# A minibinder interface on a hydrogenase maturation protease

The target is a hydrogenase maturation protease from Sulfurimonas.

Target sequence: MRAVIGYGSSIRGEDAFGLDVIKELQKLPLKETKLFSAHQLTPETVLELQDADEIIFIDTCHDDKNPYALACSLALQSTLNLSHHISPKTIIYMLRSLYAKNPHFYIYSMMSGSFDGITDNVRYKDRVSMTTDHIVSFGGE

Starting binder sequence: MEKVEKKAVKLAREVAKEAIAKGMSNEEVKALAEERLREFLKEQLESGEAPPLPKKDQKFFVWHSMFAVADAIDDLR

In silico complex, binder last:
């Protein structure tokens, strides 16, 4: 079973990217896939994902240091951050350490062009479509 | 993998610039860049610059790198 979780804020422009990808995926008859939408990742998310053998996270990149950073299961390095915001790597760490689970995971992050709404609807919709198509092709295996 | 990822982003931009200069459509640019990224990753795996990756992780690397290609097209068009 595969889990696909899109998260972010629906009222902060392109921060809705993960949510919008999930909306597109919900229109499709995906096999062995569970879809999740959230405002943010929480410890409860770990419980929801514990039965998945593969997890795809979809979010918006707000840090320009690595706008195309790719995180595969083989490259996992996690530093625990005890803030109010939980990252995908924190979720994977908790699955490993607390539930003895080691799912494969992938993070799709779109680099945000603006904090102030969607300033280029054509670009935004293209990225939503690209990501939806990639996930459909990737999960058809 | 961070150095490999950064090189992939640079390659994506270089391929997009070259292909646009040759008059290719956006679809043609993306197809060429995808092929070049697959070849690049194969070279990185053979040289040991990238660690051994399962085939599915290799597909993910190429697919995710296509965001850099799409961004390059937007910047150059």
């Amino acid at each position: 079973m595969r889990a696909v979780i899109g998260y972010g804020s629906s009222i902060r422009g392109e921060d809705a990217f993960g949510l919008d990808v999930i909306k597109e995926l919900q229109k499709l008859p995906l096999k062995e896939t569970k879809l999740f939408s959230a405002h943010q990742l929480t410890p409860e998310t770990v419980l929801e994902l514990q039965d998945a053998d593969e997890i795809i996270f979809i979010d918006t990149c707000h840090d320009d240091k690595n706008p195309y950073a790719l995180a595969c299961s083989l490259a996992l390095q996690s530093t625990l951050n005890l803030s109010h915001h939980i990252s995908p790597k924190t979720i994977i760490y908790m699955l490993r350490s607390l539930y003895a689970k080691n799912p494969h995971f992938y993070i799709y992050s779109m680099m945000s062009g603006s904090f102030d709404g969607i300033t280029d609807n054509v670009r935004y919709k293209d990225r939503v479509s690209m990501t939806t198509d990639h996930i459909v092709s990737f999960g058809g295996e | 993998m961070e150095k490999v990822e950064k090189k992939a982003v640079k390659l994506a931009r270089e391929v997009a610039k070259e292909a646009i200069a040759k008059g290719m459509s956006n679809e043609e640019v993306k197809a060429l860049a995808e092929e070049r990224l697959r070849e690049f990753l194969k070279e990185q795996l053979e040289s040991g610059e990238a660690p051994p990756l399962p085939k599915k992780d290799q597909k993910f690397f190429v697919w995710h790198s296509m965001f850099a290609v799409a961004d390059a097209i937007d910047d150059l068009r």

All structures and outcomes here are computed predictions, and none is an experimental measurement.

## The third helix and its neighboring loop

The first candidate changes the binder's proline 54 to histidine, lysine 56 to arginine and tryptophan 63 to aspartate, and is inferior by the score. In the parent sequence, meaning the best design so far, Pro54 rests on target Leu74, Lys56 forms a salt bridge with target Glu54, and Trp63 lies against target His134. The candidate cannot be placed reliably, so its own contacts are unknown.

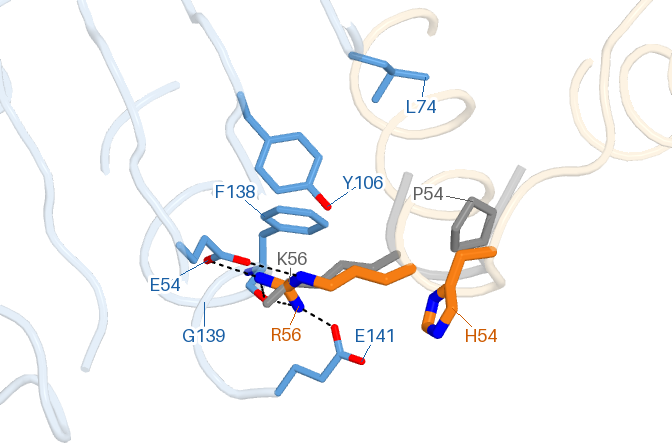
Lysine 56 to arginine and proline 54 to histidine near target Glu54, Leu74 and Phe138, with old side chains gray, new ones orange and target residues blue. Each close-up shows one of several predicted models, with close polar atoms joined by dashes; the discussion ignores those that don't recur across predictions.

With glutamate 2 to phenylalanine and aspartate 74 to lysine, the binder is far less likely to bind, by the model. No dependable pose emerges. Binder Asp74 pairs with target Arg127 in the parent, so lysine plausibly turns attraction into repulsion.

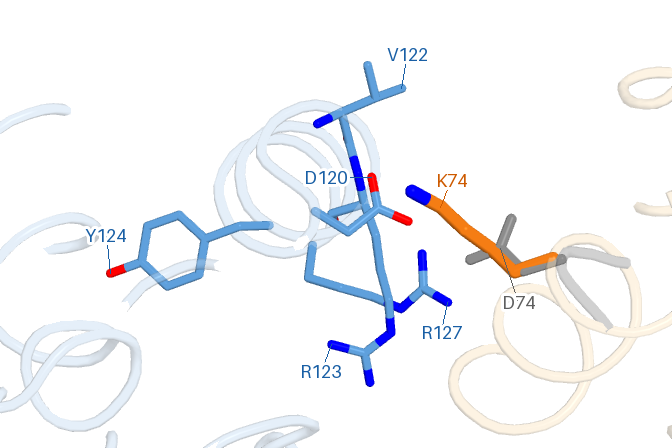
Aspartate 74 to lysine, overlaid on the parent's pose near target Arg123 and Arg127.

Lysine 56 to leucine, lysine 59 to methionine and aspartate 71 to lysine give a far inferior candidate by the score. Its placement is uncertain, but every mutation removes a salt-bridging charge: Lys56 pairs with target Glu54, Lys59 with target Glu141, and Asp71 with target Arg123 and Arg127.

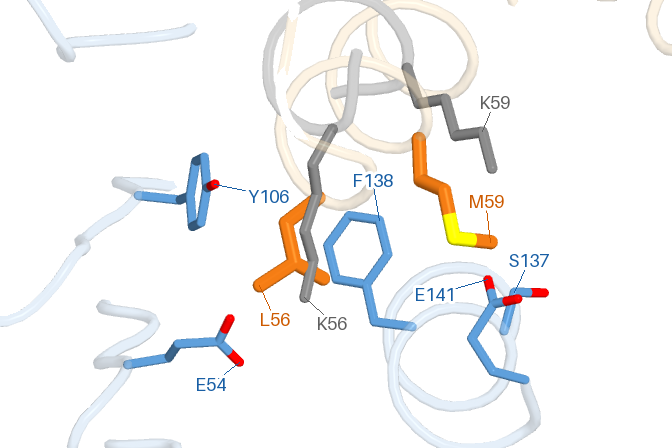
Lysine 56 to leucine and lysine 59 to methionine near target Glu54, Phe138 and Glu141.

Combining proline 54 to serine, tryptophan 63 to methionine and aspartate 71 to asparagine is superior by the score, and this becomes the parent sequence. Ser54 gives up the contact with target Leu74, while flexible Met63 reaches target Phe138 as well as His134. Asn71 hydrogen-bonds to target Arg123 and Arg127, suggesting that a neutral polar group suffices here.

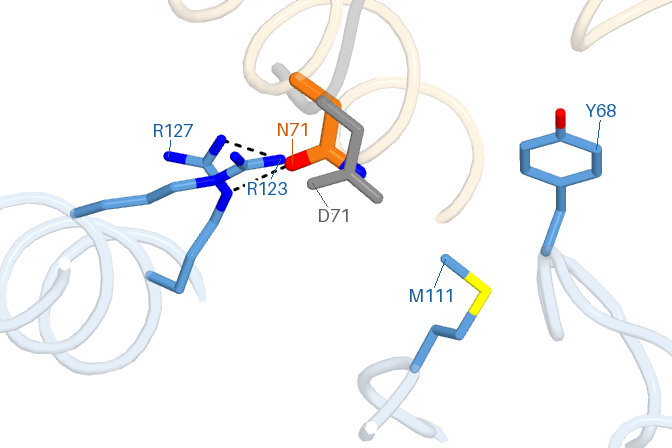
Aspartate 71 to asparagine beside target Tyr68, Arg123 and Arg127.

Lysine 6 to glutamate, lysine 56 to histidine and methionine 66 to aspartate make binding more likely, by the model, and all are carried forward. His56 hydrogen-bonds to target Glu54 in place of the salt bridge, Asp66 settles against target His134, and Glu6 has no lasting partner. The pose also shifts: binder Val9 leaves target Tyr68, and binder Glu5 gains hydrogen bonds to target Ser73 and the Leu74 backbone. The benefit may lie in this overall rearrangement.

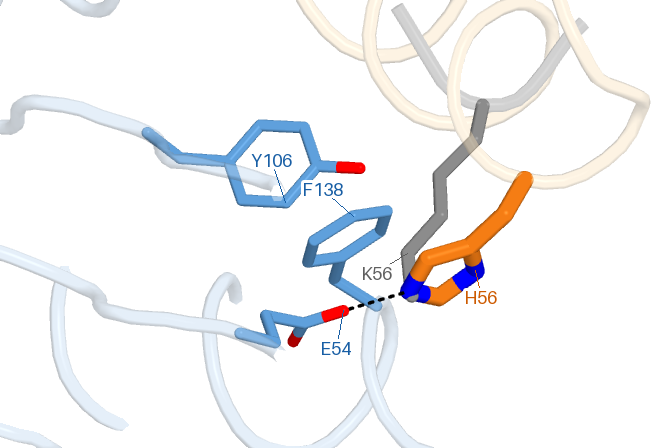
Lysine 56 to histidine beside target Glu54, Tyr106 and Phe138.

## The target strand around Cys72

A candidate with glutamate 5 to arginine, lysine 59 to glutamate and phenylalanine 61 to leucine is far inferior by the score, with no reliable pose. The parent's Lys59 now hydrogen-bonds to the backbone of target Ser137, Phe138 and Gly140, at the end of a helix. Exposed carbonyl oxygens suit a positive donor, and glutamate would probably be repelled.

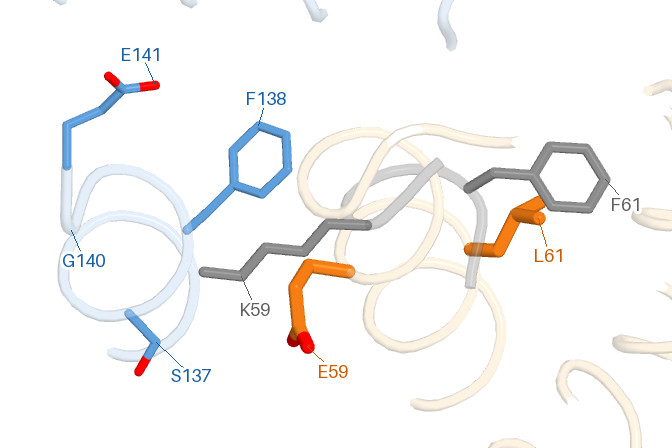
Lysine 59 to glutamate and phenylalanine 61 to leucine, with target Ser137, Phe138, Gly140 and Glu141.

Changing glutamate 2 to glutamine, glutamate 5 to asparagine and phenylalanine 61 to glycine leaves the design much less likely to bind, by the model. Its position is unresolved. Binder Glu2 and Phe61 only graze the target in the parent, but glycine may destabilize the third helix, and Asn5 may be too short to reach target Ser73 and Leu74.

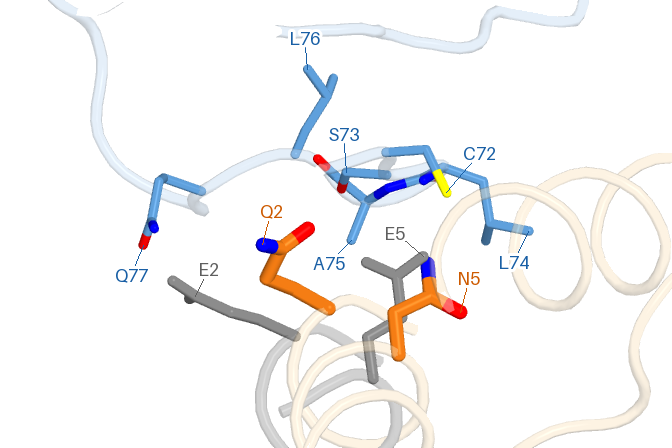
Glutamate 5 to asparagine and glutamate 2 to glutamine, overlaid on the parent's pose near target Ser73, Leu74 and Gln77.

Glutamate 5 to alanine, phenylalanine 60 to tyrosine and phenylalanine 67 to histidine are together far inferior by the score, and yield no trustworthy complex. In the parent, Phe60 nestles among target residues including Leu74, Tyr106, Tyr108 and Phe138, while Phe67 covers target Leu70 through Cys72, Tyr108 and His134. More polar rings may fit these largely hydrophobic sites poorly, and Ala5 cannot form side-chain hydrogen bonds.

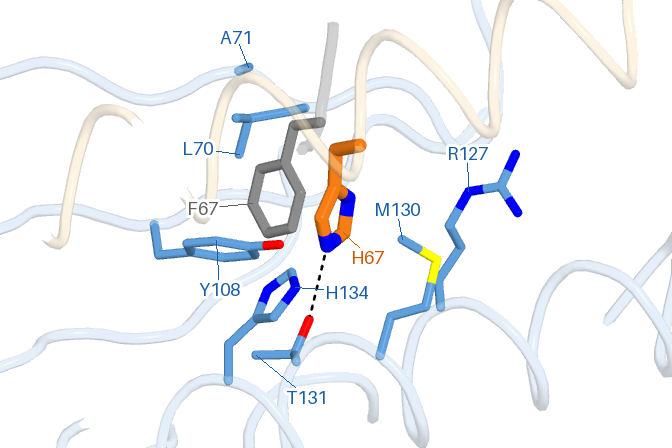
Phenylalanine 67 to histidine among target Leu70, Ala71, Tyr108 and His134.

## Between the target's helix and strand

After serine 54 to proline, methionine 63 to arginine and asparagine 71 to glutamate, binding is far less likely, by the model. Pro54 meets target His104, and Arg63 hydrogen-bonds to target Ser137 but abandons Phe138. Glu71 loses asparagine's bond to the target's Leu70 backbone, and binder Lys59 loses its backbone partners too. These losses appear to outweigh the new contacts.

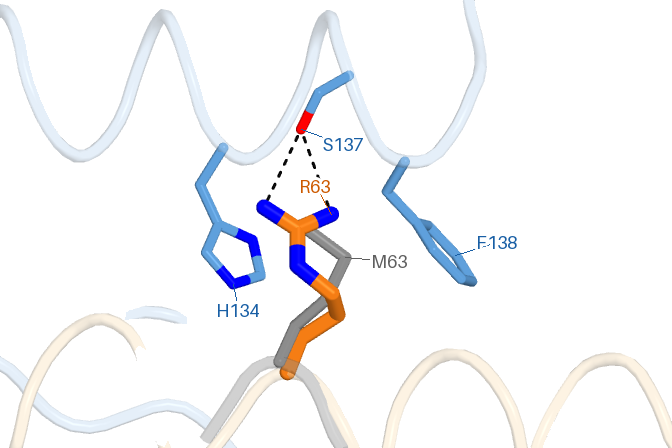
Methionine 63 to arginine beside target His134, Ser137 and Phe138.

Pairing glutamate 5 to tryptophan with lysine 59 to glutamine is far inferior by the score. Trp5 leans on target Cys72 and Gln59 stays against target Phe138, but both positions lose their hydrogen bonds to the target backbone. Surface contact alone seems a poor substitute.

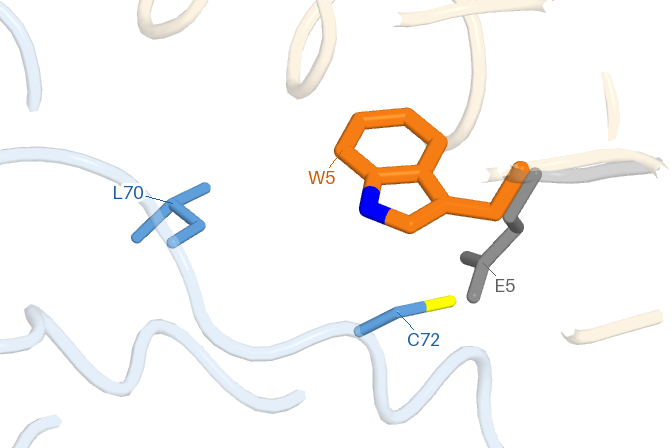
Glutamate 5 to tryptophan near target Leu70 and Cys72, with the parent overlaid on the new pose.

Histidine 64 to glutamine, aspartate 74 to threonine and arginine 77 to asparagine produce a design much less likely to bind, by the model. Gln64 preserves the contacts with target Cys72, and Asn77 removes a positive charge near target Arg123. Thr74, however, trades salt bridges with target Arg123 and Arg127 for a hydrogen bond to Arg127, a plausible cost. Binder Glu5 and Lys59 also lose some hydrogen bonding.

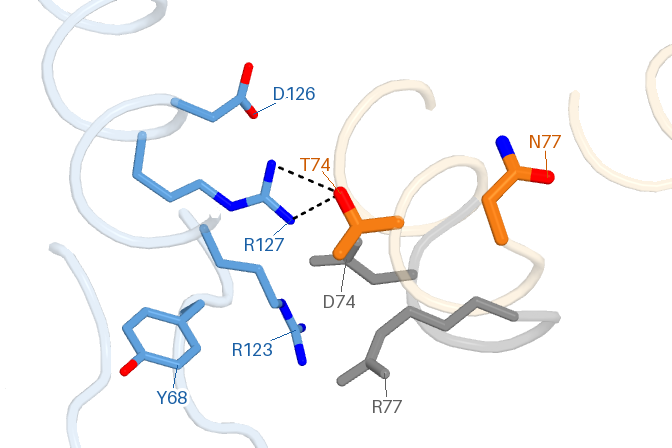
Aspartate 74 to threonine and arginine 77 to asparagine near target Arg123 and Arg127.

The candidate carrying glutamate 2 to leucine, lysine 59 to glutamate and phenylalanine 67 to lysine is far inferior by the score and cannot be positioned with confidence. It repeats the charge reversal at binder position 59 and would put lysine in a largely hydrophobic site, where shedding water is probably costly.

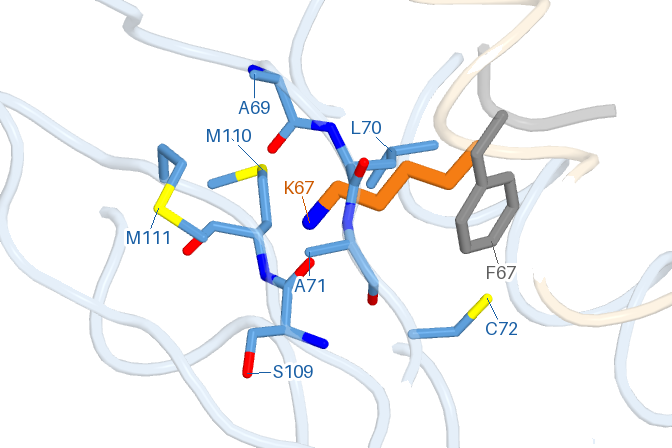
Phenylalanine 67 to lysine, overlaid on the parent's pose near target Leu70, Ala71 and Cys72.

With glutamate 5 to glutamine and histidine 64 to methionine, the design is more likely to bind, by the model, and becomes the parent sequence. Gln5 loses the hydrogen bond to target Ser73 but keeps the one to the Leu74 backbone, and now also lies against that leucine. Met64 stays on target Cys72 without histidine's hydrogen bond, which therefore seems dispensable. Binder Leu53, Asp57 and Phe61 gain contacts with target Leu76, His104 and Leu74, respectively, suggesting a closer overall fit.

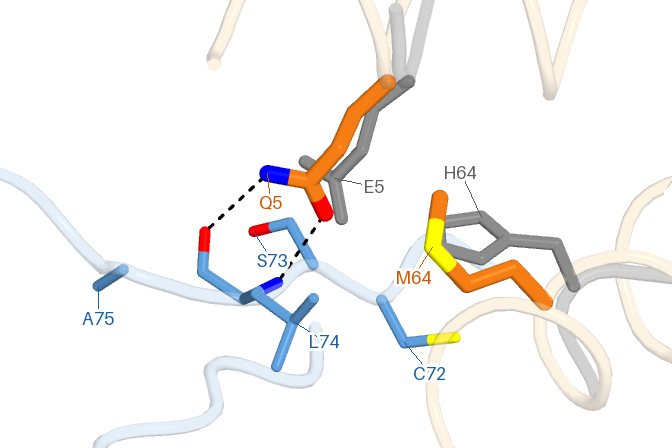
Glutamate 5 to glutamine and histidine 64 to methionine along target Cys72, Ser73 and Leu74.

Glutamate 2 to tryptophan, phenylalanine 67 to tyrosine and asparagine 71 to methionine prove inferior by the score. Tyr67 retains most of the ring's contacts and hydrogen-bonds to target Thr131. However, Trp2 forfeits a salt bridge with target Lys89, and Met71 exchanges its bond to the target's Leu70 backbone for packing against Leu70, Arg127 and Met130. The tyrosine need not be at fault.

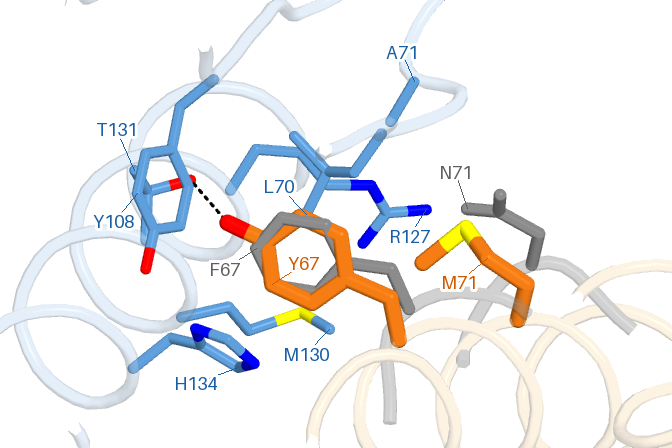
Phenylalanine 67 to tyrosine and asparagine 71 to methionine near target Leu70, Met130 and Thr131.

## The rim and beyond

Methionine 1 to tryptophan, leucine 53 to asparagine and aspartate 74 to alanine make binding far less likely, by the model. Binder positions 1 and 53 both leave target Leu76, with Trp1 moving to Leu74. Ala74 cannot pair with the target's arginines, and binder Glu2 loses target Lys89, so weakened charge pairing probably contributes.

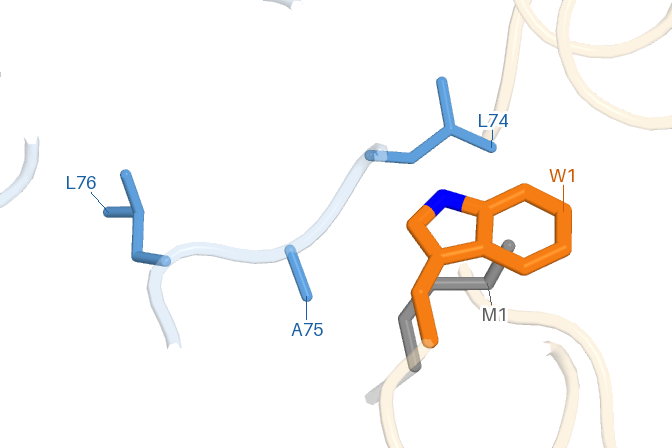
Methionine 1 to tryptophan near target Leu74, Ala75 and Leu76.

Lysine 7 to glutamate, valine 29 to isoleucine and serine 65 to alanine give a superior candidate by the score, and are kept. None of these positions steadily touches the target before or after, and binder Leu53 loses target Leu76, so the contacts do not explain the gain. Better helix stability or internal packing is a possibility.

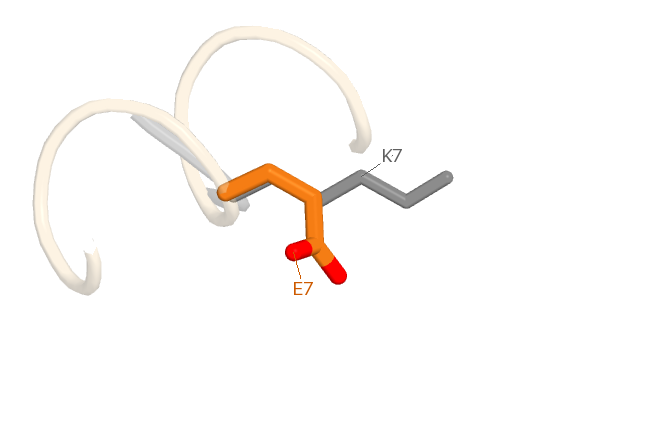
Lysine 7 to glutamate, with no target residue close enough to draw.

## The interface as a whole

This last candidate is the best overall, and is far superior to the starting design by the score.

Final binder sequence: MEKVQEEAVKLAREVAKEAIAKGMSNEEIKALAEERLREFLKEQLESGEAPPLSKHDQKFFVMMADFAVANAIDDLR

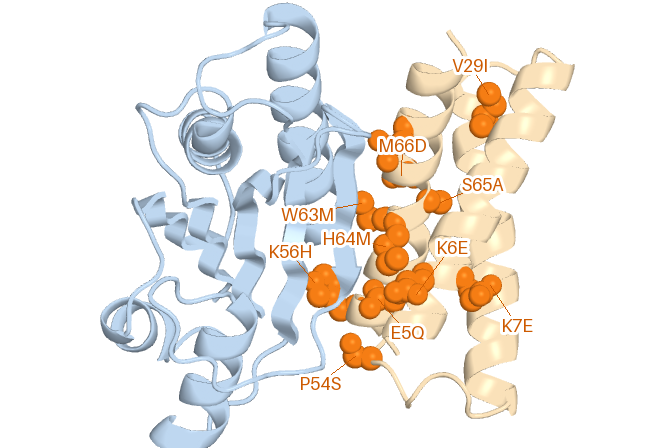
The final complex, with the target pale blue, the binder pale orange and side chains that differ from the start as orange spheres.

The predictions favor a hydrophobic face on the binder's third helix. Phe60 and Phe67 span the target's strands and adjacent helix, supported by flexible methionines at positions 63 and 64.

Around this face, they favor well-matched polar groups. Binder Gln5 and Asn71 bond to the target backbone at Leu74 and Leu70, while binder Lys59 caps the target helix near Phe138. Binder His56 meets target Glu54, and binder Asp57 meets target His104 and Tyr106. At the rim, acidic side chains suit position 74, facing target Arg123 and Arg127, and position 2, facing target Lys89.

The predictions disfavor candidates that remove the charge at binder position 59 or 74, introduce one at 63 or 67, put glycine at 61, or replace the hydrogen-bonding groups at 5 and 71 with hydrophobic bulk. Because every candidate carries several mutations, each preference remains an inference from combinations.